The target is a STAS/SEC14 domain-containing protein from Aeromonas, possibly a single domain of it.

Target sequence: MSFDKKHGEFIFNVQEHLVTCELIGPFNEEGMLAWIAQIKTVVNSLDGKRFCALVDHRQHQGVVLSALPHLQDIYGWLAQKNLVAIASLYSAKVLHHIALSCLSLTHPGHIQAFNDPQEAIAWLDAQYQAQ

Starting minibinder: FPEYMHANSVIYLRRVFRQPEAETKEVLKFHEDMYEEAKAEGDEQDMRLADIHVREIRAHLRRRNQ

All structures and outcomes here are computed predictions, with no affinity measurements behind them.

Round 1 applies H6M+F30S+D46Y to the starting design and is far inferior by the score. Originally, the binder's loop residue His6 lies against the target's His60, Gln61, Gly62 and Leu95, and Phe30 in helix 2 rests on target His97. Asp46 in binder helix 3 hydrogen-bonds to the backbone of target Lys93 and Val94, which a tyrosine could hardly do in the same way. The variant cannot be placed reliably, and with three contact sites altered, none can be singled out.

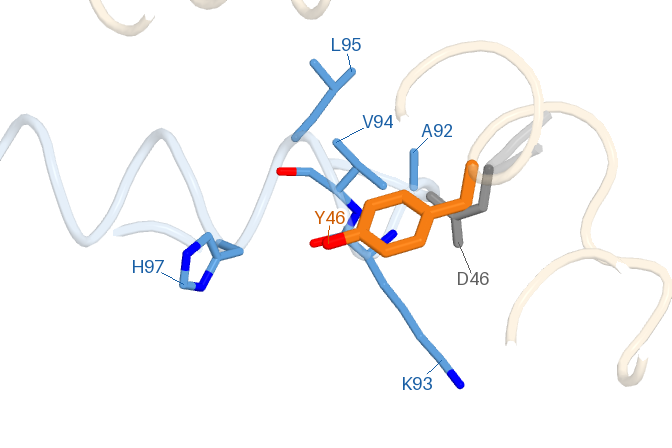
D46Y laid onto the earlier pose near target Lys93 and Val94, with the old side chain gray, the new one orange and target residues blue. These views use one predicted model apiece and draw its polar contacts as dashes; the text goes by what most predictions agree on, which may be fewer bonds.

Round 2 tries E3K, which is predicted to improve binding. Glu3, in the binder's N-terminal loop, only grazes target Val63, Val64 and Leu65, whereas lysine settles against Val64. Its longer hydrocarbon stem plausibly suits this nonpolar patch better than a carboxylate does. Binder Ile11 also picks up a contact with target Cys102. This variant becomes the current lead.

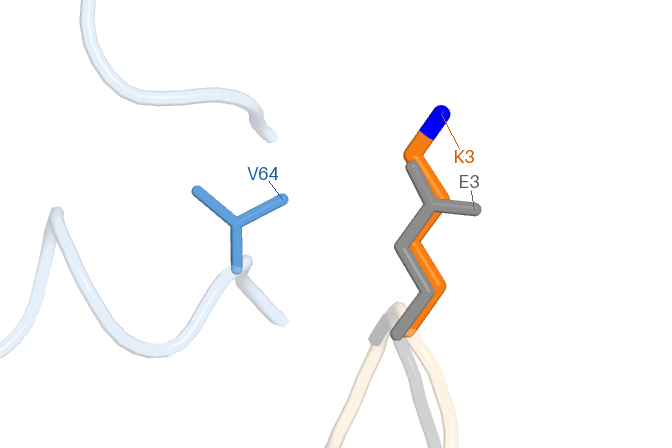
E3K beside target Val64.

With A7P in round 3, predicted affinity is lower than for the current lead. Ala7 opens binder helix 1 and lightly brushes target Val63, Leu68 and Leu71. Proline packs against all three, so the contacts alone do not explain the loss. Its ring may constrain the backbone where the loop enters the helix.

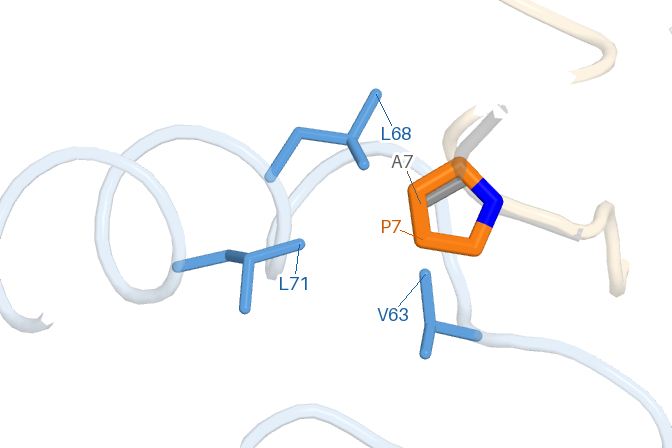
A7P with target Val63, Leu68 and Leu71.

Round 4 combines M5G+Y12W+E41D and is predicted to impair binding severely. In the current lead, Met5 makes a main-chain hydrogen bond with target Val63, Tyr12 in helix 1 lies on target Ile98 and Ser101, and Glu41 in helix 2 forms a salt bridge with target Lys93. Glycine loosens the loop, tryptophan needs more room and aspartate has less reach. Any of these could matter, but no dependable pose emerges to distinguish them.

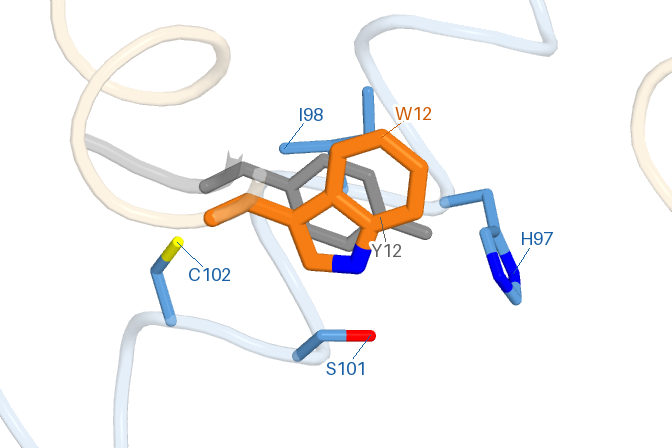
Y12W near target His97, Ile98, Ser101 and Cys102.

M34Y, in round 5, is inferior by the score. Met34 in binder helix 2 packs against target Lys93 and Val94, and tyrosine keeps both partners. Nearby, binder His53 gains a contact with Val94 while Asp46 loses its packing there. The rigid ring may fit this spot less comfortably than a flexible methionine.

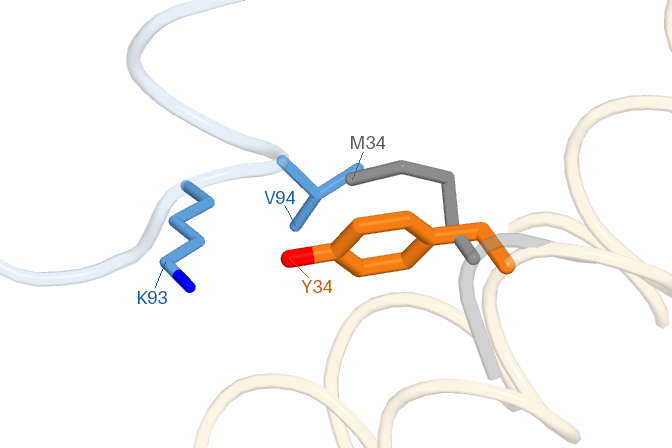
M34Y against target Lys93 and Val94.

Round 6 tests M34I at the same position, and predicted affinity is essentially unchanged. The shorter, branched isoleucine leaves target Lys93 and only skims Val94. Binder Tyr12, Asp46 and His53 also lose packing with target Ser101, Val94 and Ile98, respectively. Close contact from position 34 therefore seems dispensable when the side chain stays aliphatic and modest in size. The current lead keeps Met34.

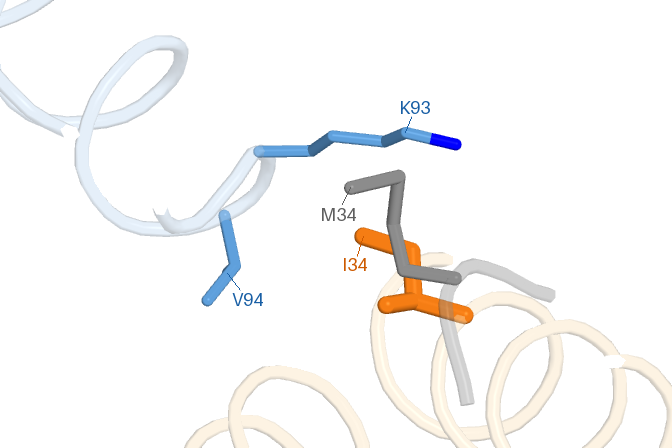
M34I near target Lys93 and Val94.

In round 7, K3R+Y12Q+E41R is far inferior by the score, and the model finds no convincing way to dock it. Arginine replaces the lysine lying on target Val64, and glutamine removes the ring that covers target Ile98 and Ser101. At binder position 41, the acidic partner of target Lys93 becomes a like charge. Repulsion there is a reasonable suspicion, though this combination cannot establish it.

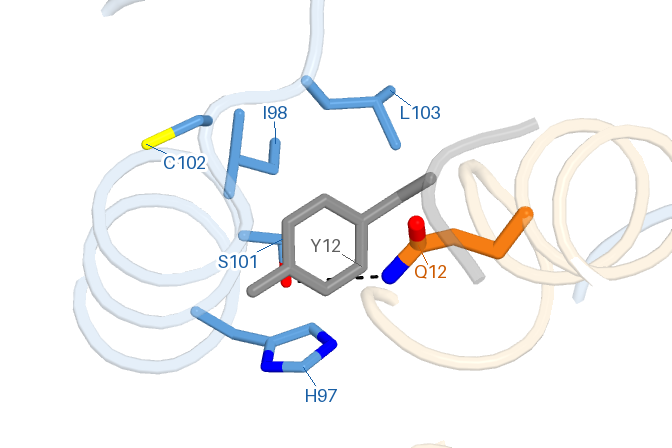
Y12Q near target His97, Ile98, Ser101 and Cys102.

Round 8 brings A7P+N8Q+S9H to the start of binder helix 1, and predicted affinity is much lower. Asn8 had hydrogen-bonded to target Tyr90 while nestling against Ile98 and Cys102, and Ser9 had just reached target Leu95 and Ile98. Both replacements are larger and might crowd the site, but there is no trustworthy pose to inspect. Proline was already unfavorable alone, although by a smaller margin.

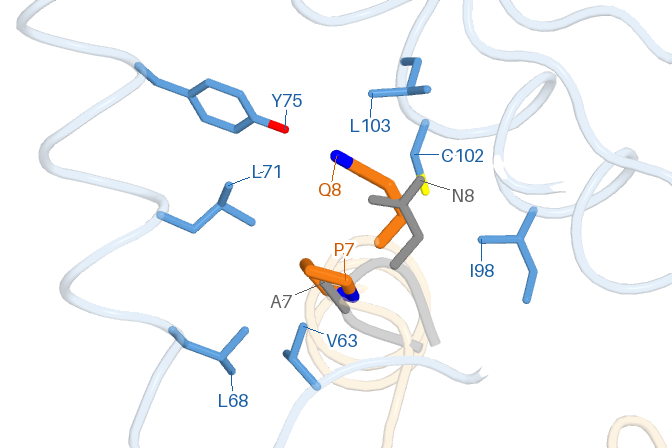
N8Q and A7P among target Val63, Leu68, Leu71, Ile98 and Cys102.

Y4L+H6R+E41D, in round 9, is predicted to impair binding substantially. Binder Tyr4 spans target Pro26, Phe27, Val63 and Val64, but leucine keeps only Pro26 and Val63. Arg6 hydrogen-bonds to the backbone of target His60 and retains Gln61 and Leu95, while giving up Gly62. Asp41 scarcely reaches target Lys93, so the salt bridge is gone.

Elsewhere, binder Phe1 moves from target Leu65 to His7 and Pro26, Tyr12 gains a hydrogen bond to target His97, and Asp46 loses packing on target Val94. The new contacts evidently do not compensate, perhaps for the reduced aromatic coverage or the missing ion pair.

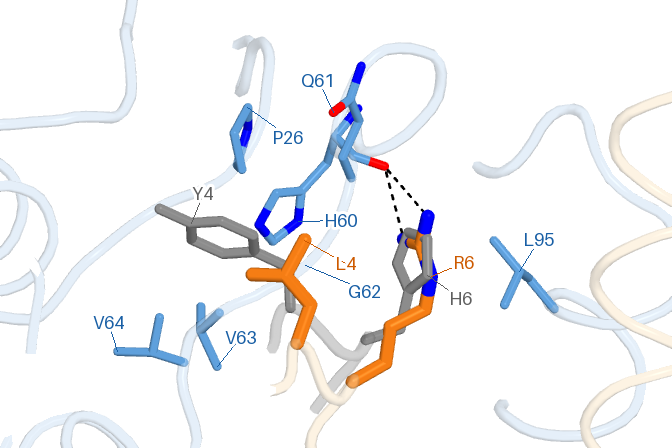
Y4L and H6R with target Pro26, His60, Gln61, Val63 and Leu95.

Round 10 makes the single change A50G, which is superior by the score. Position 50 in binder helix 3 is only marginally in touch with target Val94, as either alanine or glycine, and binder Asp46 loses its packing on that valine. Glycine usually destabilizes a helix, and these contacts offer no explanation for the gain. The current lead now carries E3K+A50G.

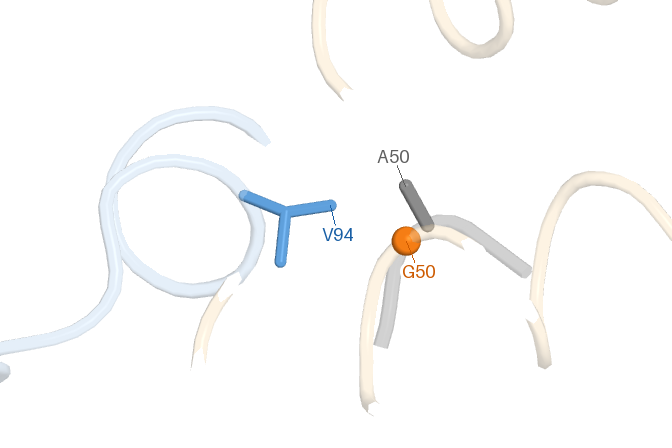
A50G beside target Val94.

For M5Q+A7Q+F30L in round 11, predicted affinity falls far below that of the current lead. Gln5 preserves the main-chain hydrogen bond to target Val63, Gln7 packs against target Leu68 and Leu71, and Leu30 still meets target His97. Binder Val10 loses target Leu65. With so much retained, the size of the drop is hard to account for. Two polar amides beside a hydrophobic patch could contribute, as could the loss of the aromatic ring at position 30.

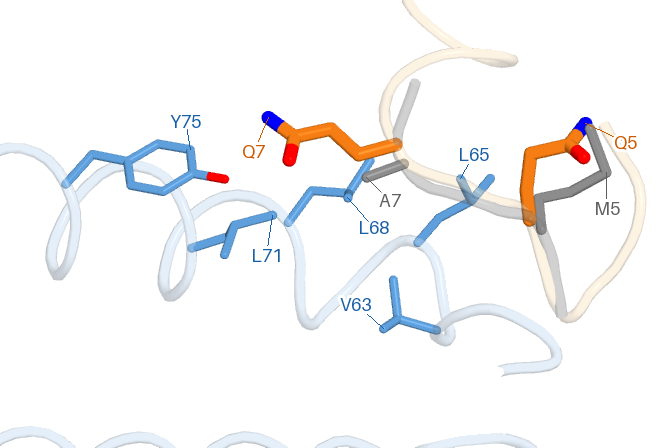
A7Q and M5Q near target Val63, Leu65, Leu68 and Leu71.

Round 12 returns to A7P, now alongside Gly50, and it is again predicted to impair binding. Proline once more turns alanine's glancing contacts with target Val63, Leu68 and Leu71 into firmer packing. Binder Met5 gains target Leu65, while His53 loses target Ile98. The same result in two backgrounds suggests that filling this space does not in itself help.

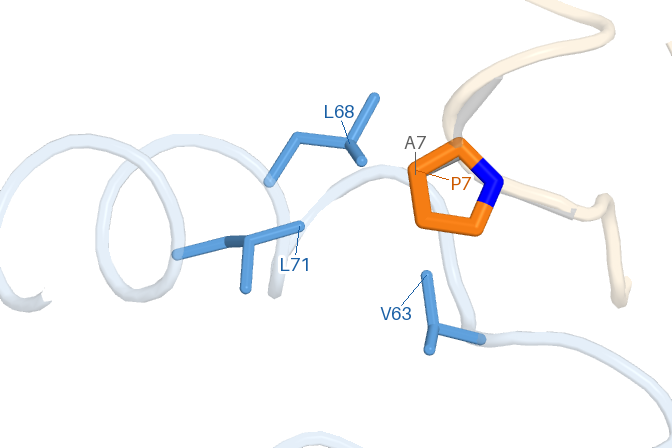
A7P next to target Val63, Leu68 and Leu71.

In round 13, M34E is inferior by the score. Glutamate trades methionine's packing on target Lys93 and Val94 for a salt bridge to Lys93, and binder His53 slips off target Ile98. That lysine already has binder Glu41 as a partner, so another acid may add little while bringing charge close to a valine. Together with the tyrosine and isoleucine results, this points to a preference for a medium-sized aliphatic residue.

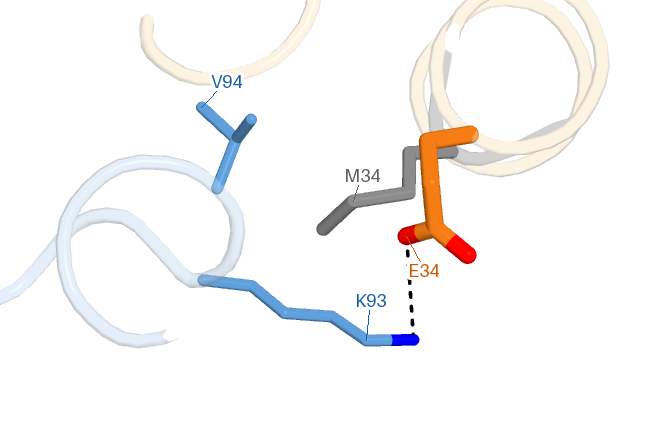
M34E with target Lys93 and Val94.

Round 14 alters binder helix 3 with Q45E+R48F+L49Y, and predicted affinity is higher. Glu45 keeps glutamine's hydrogen bond to target Ser91 and its packing on Ala92. Neither arginine nor phenylalanine at position 48 makes a lasting target contact. Tyr49 lies against target Leu95, where leucine had touched both Val94 and Leu95, and binder His6 loses target Gln61. A charged hydrogen-bond acceptor or a broader ring might help, but the contacts do not settle which change is responsible. All three pass into the current lead.

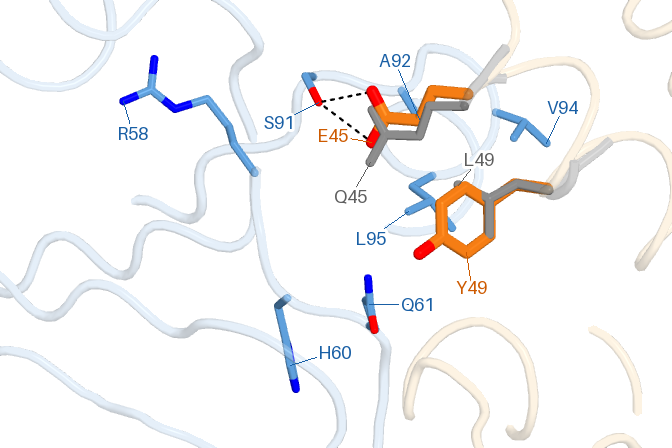
L49Y and Q45E near target Ser91, Ala92, Val94 and Leu95.

D46N, in round 15, is predicted to impair binding drastically, leaving no credible pose. Binder Asp46 packs on target Ala92 and Lys93 and hydrogen-bonds to the backbone of Lys93 and Val94, at the start of a target helix. A carboxylate is well suited to the exposed amide groups at such a helix end. Asparagine is nearly the same size but loses the charge and swaps one acceptor for a donor, which suggests that this capping chemistry is central.

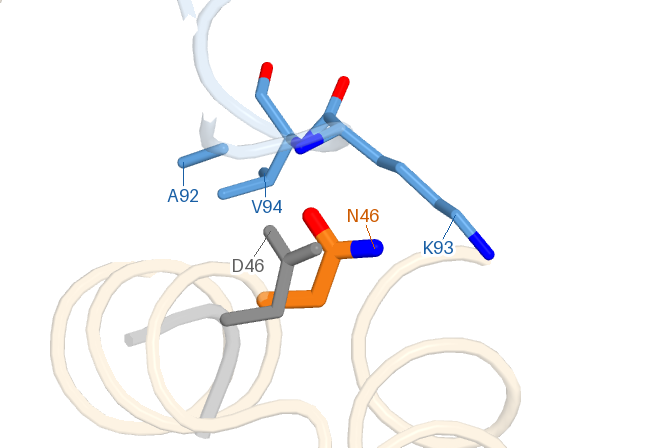
D46N laid onto the earlier pose beside target Ala92, Lys93 and Val94.

Round 16 introduces E37N, which is far inferior by the score. Glu37 in binder helix 2 makes only a faint contact with target Lys93, and asparagine has no consistent partner. Farther off, binder Arg15 loses its hydrogen bonds to the side chain and backbone of target Ser101. The local contact seems too slight to explain so large an effect. Weaker electrostatic attraction or asparagine's poor helix propensity may be involved.

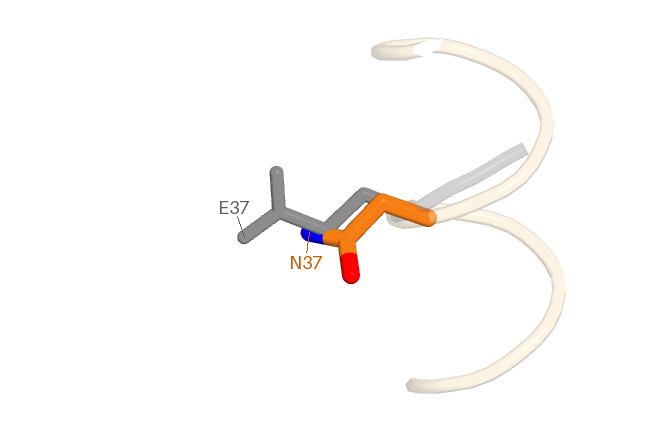
E37N with the old binder laid onto the new pose, and no target residue close enough to draw.

With I11V in round 17, predicted affinity stays about level. Both side chains pack from binder helix 1 against target Cys102, so isoleucine's extra carbon appears to add little. The current lead retains Ile11.

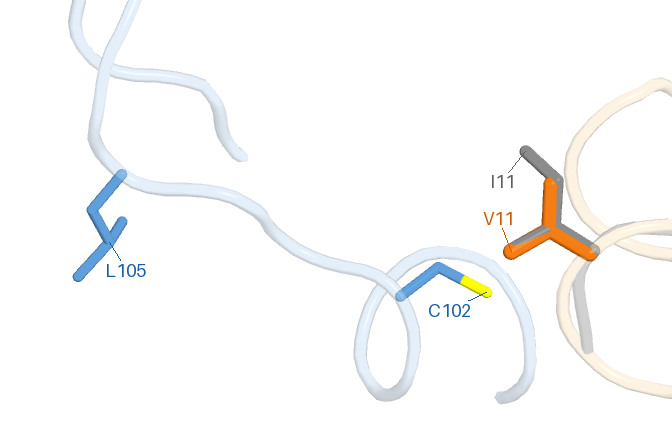
I11V near target Cys102 and Leu105.

The best design overall is the one from round 14, carrying E3K+Q45E+R48F+L49Y+A50G. It is far superior to the start by the score, and its interface is modelled with confidence.

Final minibinder: FPKYMHANSVIYLRRVFRQPEAETKEVLKFHEDMYEEAKAEGDEEDMFYGDIHVREIRAHLRRRNQ

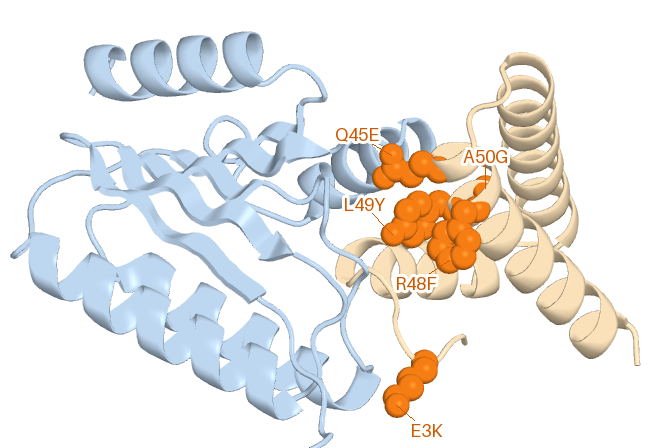
The final complex, with the target pale blue, the binder pale orange and side chains that differ from the start as orange spheres.

The predictions favor a binder that holds two regions of this target. Around target Ser91 to Val94, they favor acids: Asp46 for the backbone amides, Glu37 and Glu41 near Lys93, and Glu45 as an acceptor for Ser91. Asp46 and Glu37 have the clearest support, since each was changed alone. Position 34 does best with methionine or isoleucine, while Gly50 and Tyr49 accompany gains that the contacts leave unexplained.

Around target Pro26, Phe27 and His60 to Leu71, the favored binder loop offers Lys3 to Val64, a broad ring at Tyr4, the main chain of Met5 to Val63, and His6 to His60, followed by a small Ala7. Binder helix 1 adds Asn8 for target Tyr90, isoleucine or valine at position 11 for Cys102, and Tyr12 and Arg15 for Ile98 and Ser101. Binder Phe30 covers target His97. Many of these residues were changed only in groups or not at all, so their individual importance is less certain.

The predictions argue against replacing Asp46 or Glu37 with asparagine, placing proline at position 7, or putting tyrosine or glutamate at position 34. They also caution against judging a change by added contact alone, since both firmer packing and a new salt bridge can come with lower predicted affinity.